# Reshaping an antibody against a Ner DNA-binding domain

The target was a Ner winged helix-turn-helix DNA-binding domain-containing protein from Rhodobacterales.

Target sequence: MCQTDRYFASHQMLKAELQIRGTSLAQLSRDLGVSAAALTLVGQGKMRSATIEKALAEAAGTTPEQLWPGRDKKGSEMD

Starting antibody Fv, numbered sequentially along each chain: VH: QVQLVQSGAEVKKPGSSVKVSCKASGYTSTINVIHWVRQAPGQGLEWIGYILIKDGYTEYNQKFKDKATITADESTNTAYMELSSLRSEDTAVYYCARFIYPYYYWGQGTLVTVSS VL: DIQMTQSPSTLSASVGDRVTITCSASSSISSVHWYQQKPGKAPKLLIYTVSNLASGVPARFSGSGSGTEFTLTISSLQPDDFATYYCHQNYGSPLTFGQGTKVEVK

In silico complex, binder last:
Amino acid sequence: MCQTDRYFASHQMLKAELQIRGTSLAQLSRDLGVSAAALTLVGQGKMRSATIEKALAEAAGTTPEQLWPGRDKKGSEMD
Amino acid sequence: QVQLVQSGAEVKKPGSSVKVSCKASGYTSTINVIHWVRQAPGQGLEWIGYILIKDGYTEYNQKFKDKATITADESTNTAYMELSSLRSEDTAVYYCARFIYPYYYWGQGTLVTVSS
Amino acid sequence: DIQMTQSPSTLSASVGDRVTITCSASSSISSVHWYQQKPGKAPKLLIYTVSNLASGVPARFSGSGSGTEFTLTISSLQPDDFATYYCHQNYGSPLTFGQGTKVEVK
């Protein structure tokens, strides 16, 4: 299983958490000045941005480590 | 209050490159996103791409992916756009802009003229 | 890509006229912004998020719409309003502008 598939379930939970908190990726896109596509790609772990990762975690009331567990450790590999 | 100050006009020959700067000043959030937009003479506005100054994340309009390279220097809060392999159709005013809800700020524009 | 199509491309009007400019998106979008641009100057924000008037913009400007159809209205055109107007979406990638509407003296 590739690394990006490992984060897919977490991204769906992120979107649900944003809805519970009364916001959305669309609203964050407007608040941050980035595209909704950028938020999705970073949220899914397919692209990296420390700024976007921090913003997504804060909006969901969690940390980057909880959204993308173990990713910032040395070397993540596909099997 | 955010202000965006761009480098001055450039006259370039075909085949050369140019690097336009955009210095952001004034306090904003910890997220500082700078967009680049061009306007060719007598034409409308075209989005080129943006950069997040703090981490260097970029997104490009595919039309400009082979033409423009967007970079930043966090220590000076400055974004740069380099245009490569200049051709006469690259003659335009290039704007930097900040599109942060609900406020939008534009730099004054940088005219790049490409002629023999 | 989300295409933004403005109409008309050019509009001839007199002071006091009611002016309406439309912007059609190729797919549903949540918000549109409107800019005014005069020759040699950067665009200036008029309306953000469909209908909110930007600071310092006269009340004769208004915006409306939803889904794919949006309008900018100038209720009584003033001499300062002869300019080019652009709609803009910054939700989808690439970010796109309408082609512009030049409002000129009849």

All structures and binding outcomes here were computed rather than measured.

## Trial 1

Aspartate went in place of heavy-chain Glu59, which hydrogen-bonded to target Ser35. Predicted affinity was lower than that of the starting design, which remained the reference, meaning the best design so far. No reliable binding pose emerged. Aspartate keeps the charge but may be too short to reach Ser35.

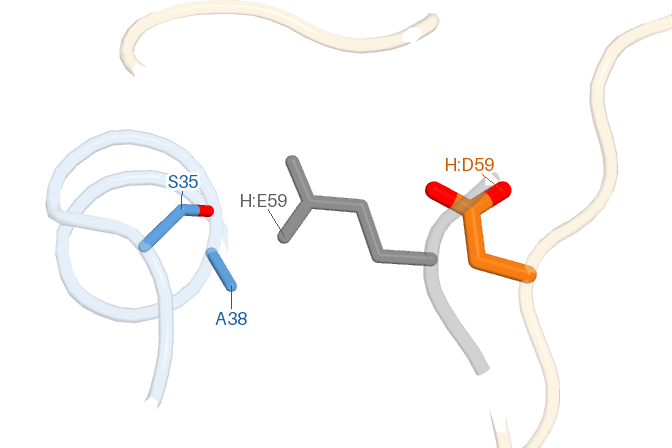
Aspartate (orange) in place of heavy-chain Glu59 (gray), with target Ser35 and Ala38 (blue). These views use one predicted model apiece and draw its polar contacts as dashes; the discussion ignores those that don't recur across predictions.

## Trial 2

Phenylalanine went in place of heavy-chain Asp55, which hydrogen-bonded to target Ser49, Thr51 and the backbone of Ala50 and Thr51. Modelled binding trailed the reference. The pose was uncertain, but a phenyl ring cannot supply those bonds, which probably mattered.

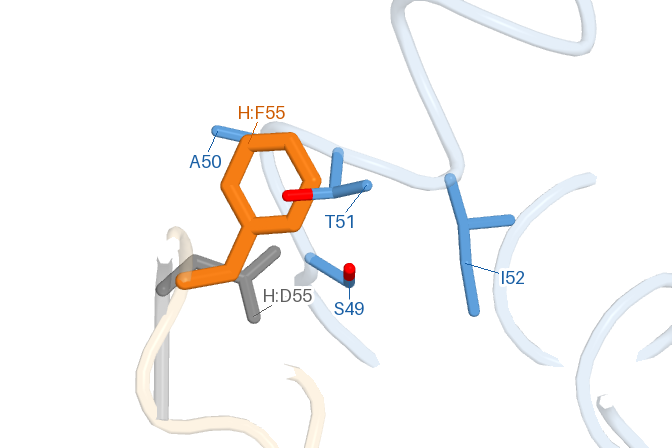
Phenylalanine in place of heavy-chain Asp55, overlaid on the reference pose, with target Ser49 through Ile52.

## Trial 3

Valine went in place of heavy-chain Tyr57, which lay against target Ala38, Val42, Met47, Ser49 and Ile52. The model indicated a weaker interface. It offered no dependable pose; valine was presumably too small to cover this largely nonpolar patch.

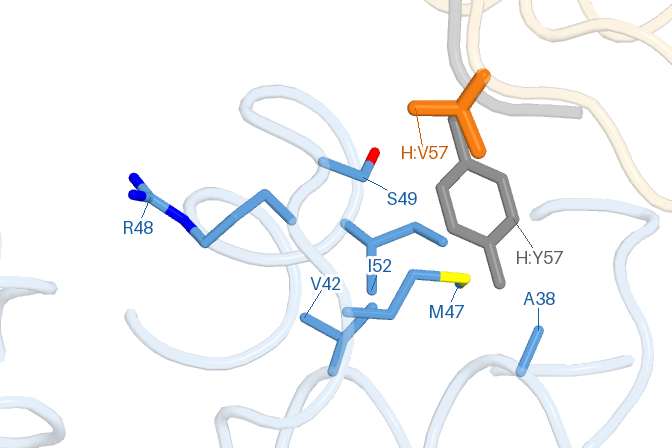
Valine in place of heavy-chain Tyr57, with target Ala38, Val42, Met47 and Ile52.

## Trial 4

Tyrosine went in place of heavy-chain Ile31, which rested on target Leu32 and Thr51. The variant was expected to bind less avidly than the reference. Its placement was unclear, though a polar hydroxyl may be awkward to bury here.

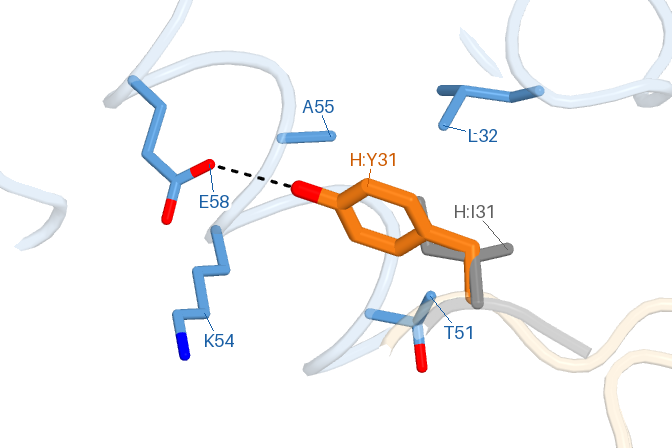
Tyrosine in place of heavy-chain Ile31, with target Leu32, Thr51 and Ala55.

## Trial 5

Aspartate went in place of heavy-chain Phe99, which grazed target Gly33. Computed affinity fell below that of the reference, and no trustworthy pose was found. So faint a contact explains little; the ring may have supported its own loop.

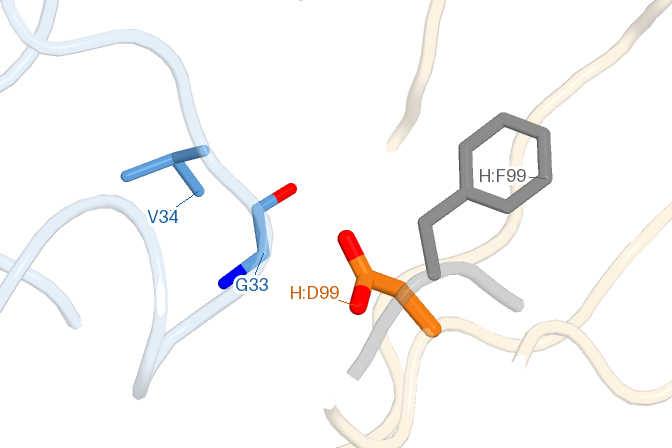
Aspartate in place of heavy-chain Phe99, overlaid on the reference pose, with target Gly33 and Val34.

## Trial 6

Serine went in place of heavy-chain Lys54, which only brushed target Thr51. Predicted binding lagged behind the reference. The pose was unresolved, and lysine's marginal contact did not account for the loss.

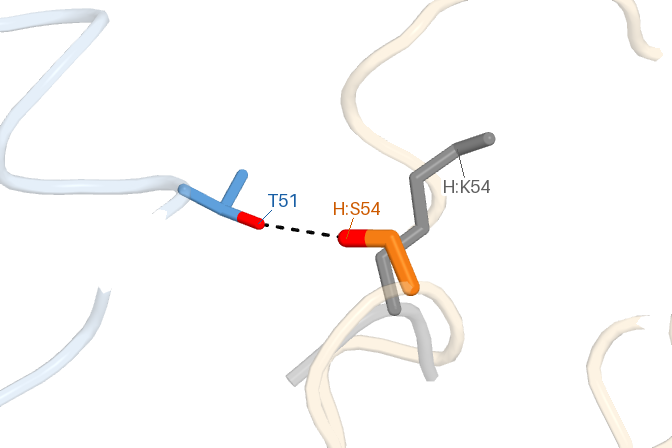
Serine in place of heavy-chain Lys54, with target Thr51.

## Trial 7

Threonine went in place of light-chain Ser30, which hydrogen-bonded to target Arg30. The replacement weakened the modelled interface and left the pose in doubt. Threonine retains a hydroxyl, so its extra methyl group may have been the obstacle.

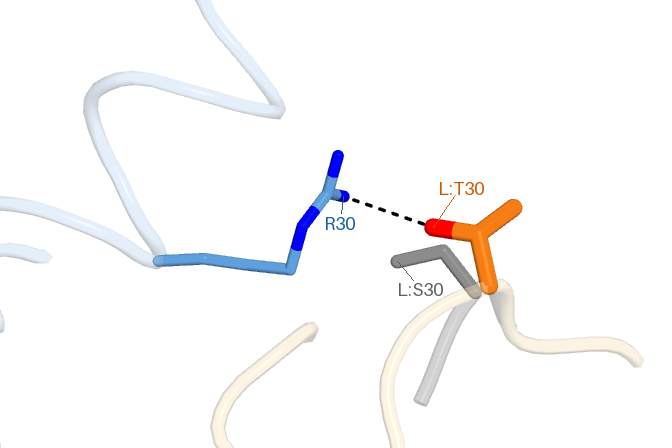
Threonine in place of light-chain Ser30, with target Arg30.

## Trial 8

Glutamine went in place of heavy-chain Tyr101, which leaned on target Arg30 and shared a backbone hydrogen bond with it. The variant was predicted to bind more avidly and became the reference. Gln101 stayed against Arg30 but lost the bond, so the contacts did not explain the gain.

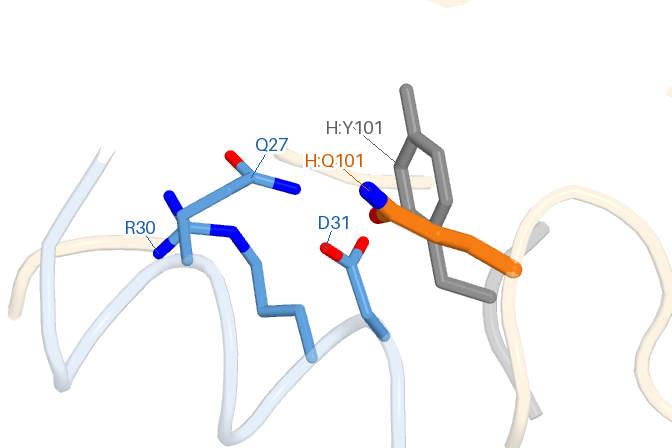
Glutamine in place of heavy-chain Tyr101, with target Gln27, Arg30 and Asp31.

## Trial 9

Histidine went in place of heavy-chain Asp55, the hydrogen-bonding partner of target Ser49, Ala50 and Thr51. Predicted affinity was far lower than the reference's, with no credible pose. These target residues lie at the start of a helix, where exposed backbone NH groups likely favor a compact carboxylate over either ring tried.

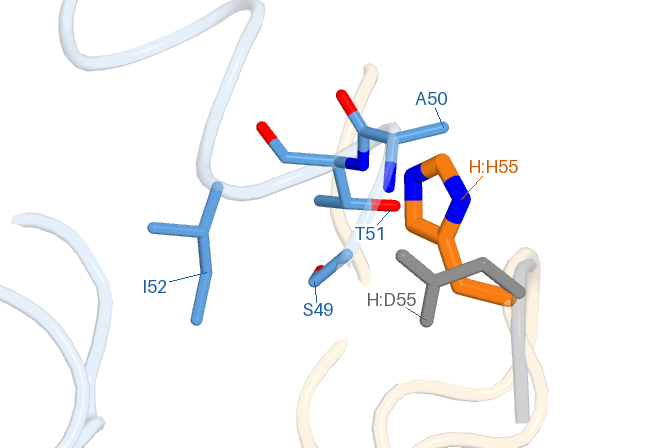
Histidine in place of heavy-chain Asp55, overlaid on the reference pose, with target Ser49 through Ile52.

## Trial 10

Phenylalanine went in place of heavy-chain Ile31, which contacted target Leu32 and Thr51. Computed binding resembled that of the reference, so isoleucine stayed. The ring additionally reached target Val34, Ile52 and Ala55, but heavy-chain Leu52 lost contact with Val34, perhaps cancelling the benefit. Unlike tyrosine, phenylalanine had no hydroxyl to accommodate.

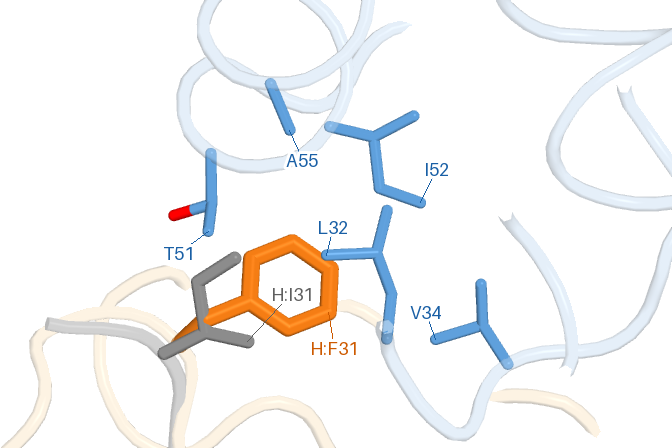
Phenylalanine in place of heavy-chain Ile31, with target Leu32, Val34, Thr51, Ile52 and Ala55.

## Trial 11

Serine went in place of heavy-chain Glu59, the hydrogen-bonding partner of target Ser35. The model indicated a much weaker interface and could not place the antibody reliably. As with aspartate, insufficient reach was a plausible cause.

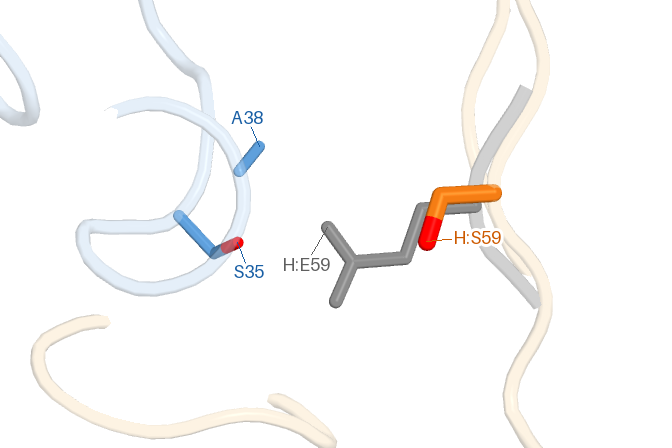
Serine in place of heavy-chain Glu59, overlaid on the reference pose, with target Ser35 and Ala38.

## Trial 12

Tryptophan went in place of light-chain Ser93, which skimmed target Ser35. The variant was expected to bind far more avidly and became the reference, carrying heavy-chain Gln101 along.

Trp93 lay across target Gly33, Val34 and Ser35 and hydrogen-bonded to target Ser29. Its broad ring and NH donor probably suited this exposed loop. The pose also shifted: heavy-chain Tyr50 and Gln101 gained hydrogen bonds to the target backbone at Ser35 and Asp31, respectively, and light-chain Asn90 settled against target Arg30. Heavy-chain Leu52 left target Val34, while heavy-chain Tyr57 left target Ser49 and Ile52.

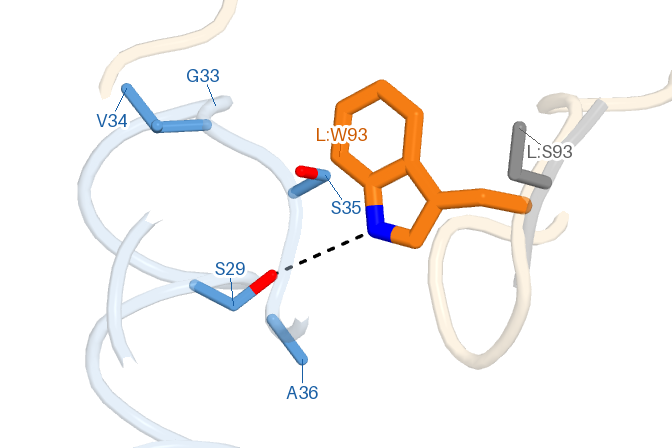
Tryptophan in place of light-chain Ser93, with the earlier binder overlaid on the new pose beside target Ser29 and Gly33 through Ala36.

## Trial 13

Valine went in place of heavy-chain Ile100, which lightly touched target Asp31 and Leu32. Predicted affinity rose, making this variant the reference. Valine's contacts were just as faint, leaving the improvement unexplained.

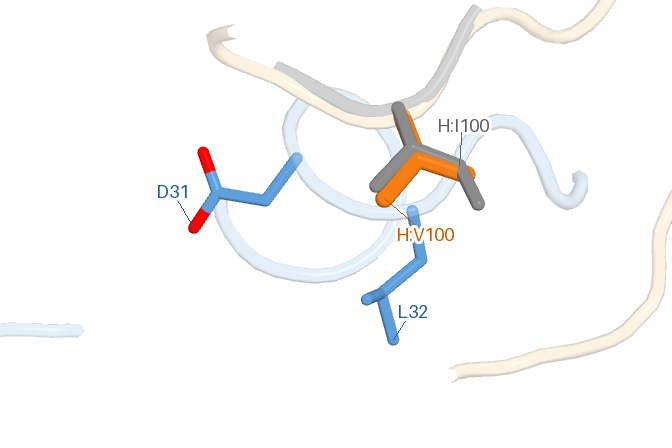
Valine in place of heavy-chain Ile100, with target Asp31 and Leu32.

## Trial 14

Aspartate went in place of light-chain Asn90, which sat against target Arg30 and hydrogen-bonded to its backbone. Modelled binding fell far short of the reference.

Asp90 still touched Arg30 but lost the bond, and light-chain Trp93 lost its bond to target Ser29. New contacts from heavy-chain Thr30 to target Lys54 and Glu58 did not compensate. Asparagine probably donated a hydrogen bond to a backbone carbonyl, which charged aspartate cannot do.

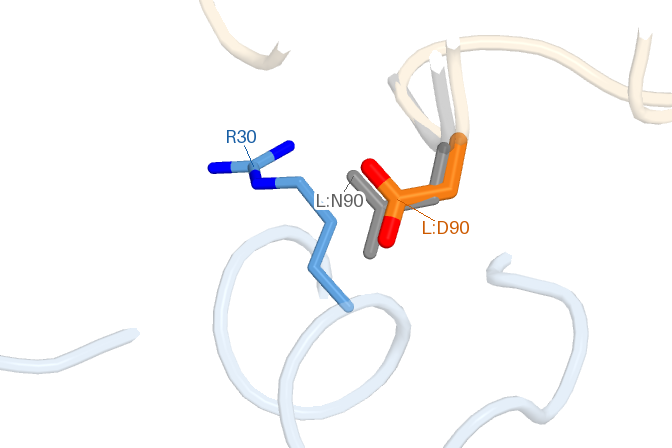
Aspartate in place of light-chain Asn90, with target Arg30.

## Trial 15

Leucine went in place of heavy-chain Phe99, which by now shared a backbone hydrogen bond with target Gly33. The replacement greatly weakened the predicted interface. Leu99 scarcely reached Gly33, and heavy-chain Gln101 lost its hold on target Asp31. Since leucine has the same backbone atoms, the aromatic ring likely helped position the loop.

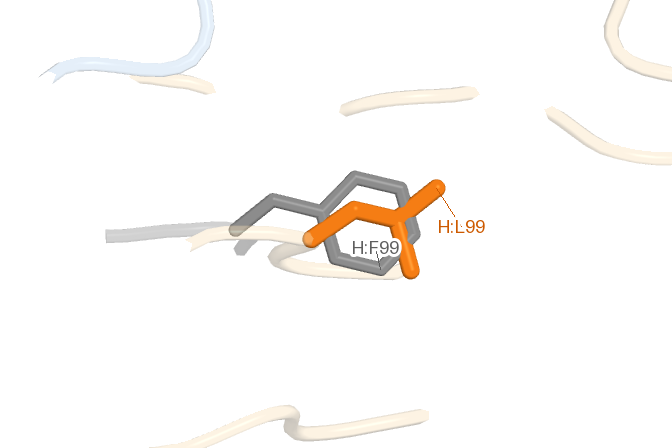
Leucine in place of heavy-chain Phe99.

## Trial 16

Phenylalanine went in place of heavy-chain Val33, which made glancing contact with target Leu32 and Gly33. The variant was expected to bind far less avidly than the reference. The ring pressed against target Val34 and Ile52, possibly crowding a space suited to something smaller.

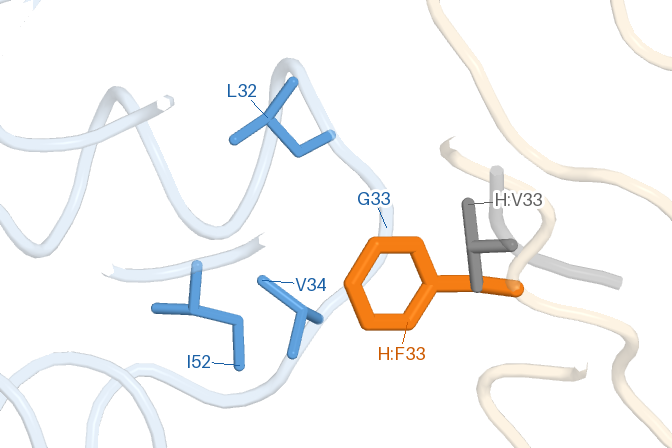
Phenylalanine in place of heavy-chain Val33, with target Leu32, Gly33, Val34 and Ile52.

## Trial 17

Proline went in place of heavy-chain Val33, a loose neighbor of target Leu32 and Gly33. Computed affinity was far below the reference's. Proline nestled against target Leu32, Gly33 and Val34, but heavy-chain Gln101 no longer rested on target Asp31, and light-chain Asn90 lost its bond to target Arg30. Proline's constrained backbone may have distorted the binding site.

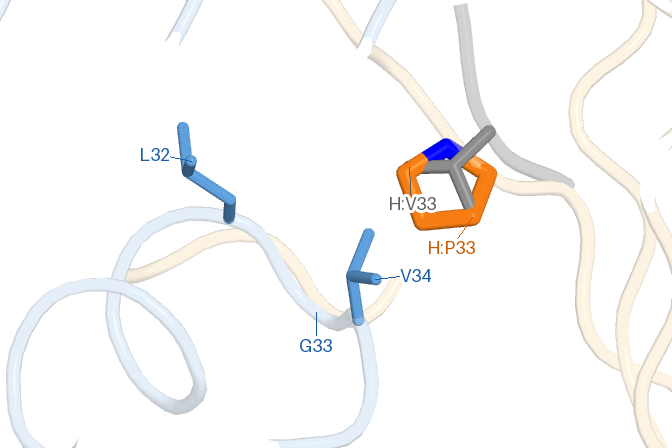
Proline in place of heavy-chain Val33, with target Leu32, Gly33 and Val34.

## The final design and what the predictions favor

The best design came from trial 13 and combined heavy-chain Val100 and Gln101 with light-chain Trp93. It had a confidently modelled interface and was predicted to bind far better than the starting antibody.

Final sequence: VH: QVQLVQSGAEVKKPGSSVKVSCKASGYTSTINVIHWVRQAPGQGLEWIGYILIKDGYTEYNQKFKDKATITADESTNTAYMELSSLRSEDTAVYYCARFVQPYYYWGQGTLVTVSS VL: DIQMTQSPSTLSASVGDRVTITCSASSSISSVHWYQQKPGKAPKLLIYTVSNLASGVPARFSGSGSGTEFTLTISSLQPDDFATYYCHQNYGWPLTFGQGTKVEVK

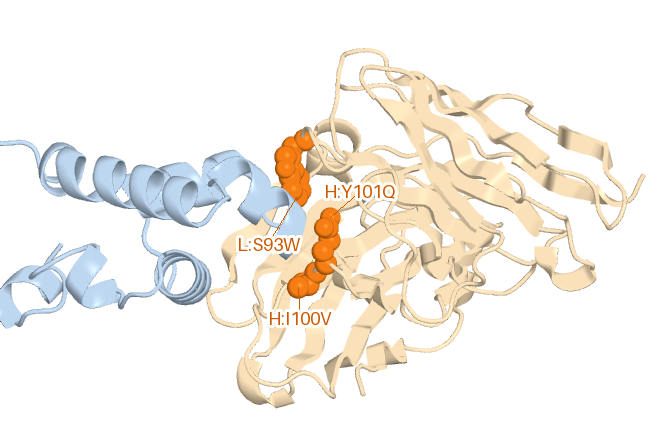
The final complex, with the target in pale blue, the antibody in pale orange and the replaced side chains as orange spheres.

The predictions favor a binder that covers the target from Ser29 to Ser35 and pairs with its exposed backbone. That calls for a broad tryptophan at light-chain 93, an amide donor at light-chain 90 and glutamate's reach at heavy-chain 59, alongside hydrogen bonds from heavy-chain His35 and Tyr50. At heavy-chain 99 to 101, they prefer phenylalanine, valine and glutamine.

Around target Ser49 to Ile52, they favor the compact carboxylate of heavy-chain Asp55 and nonpolar side chains at heavy-chain 31 and 52, with heavy-chain Tyr57 covering nearby target Ala38 and Met47.

On the heavy chain, they argue against shortening 54, 57 or 59, and against rings at 55, tyrosine at 31, losing the ring at 99, and phenylalanine or proline at 33. On the light chain, they disfavor threonine at 30 and a negative charge at 90, even beside a target arginine.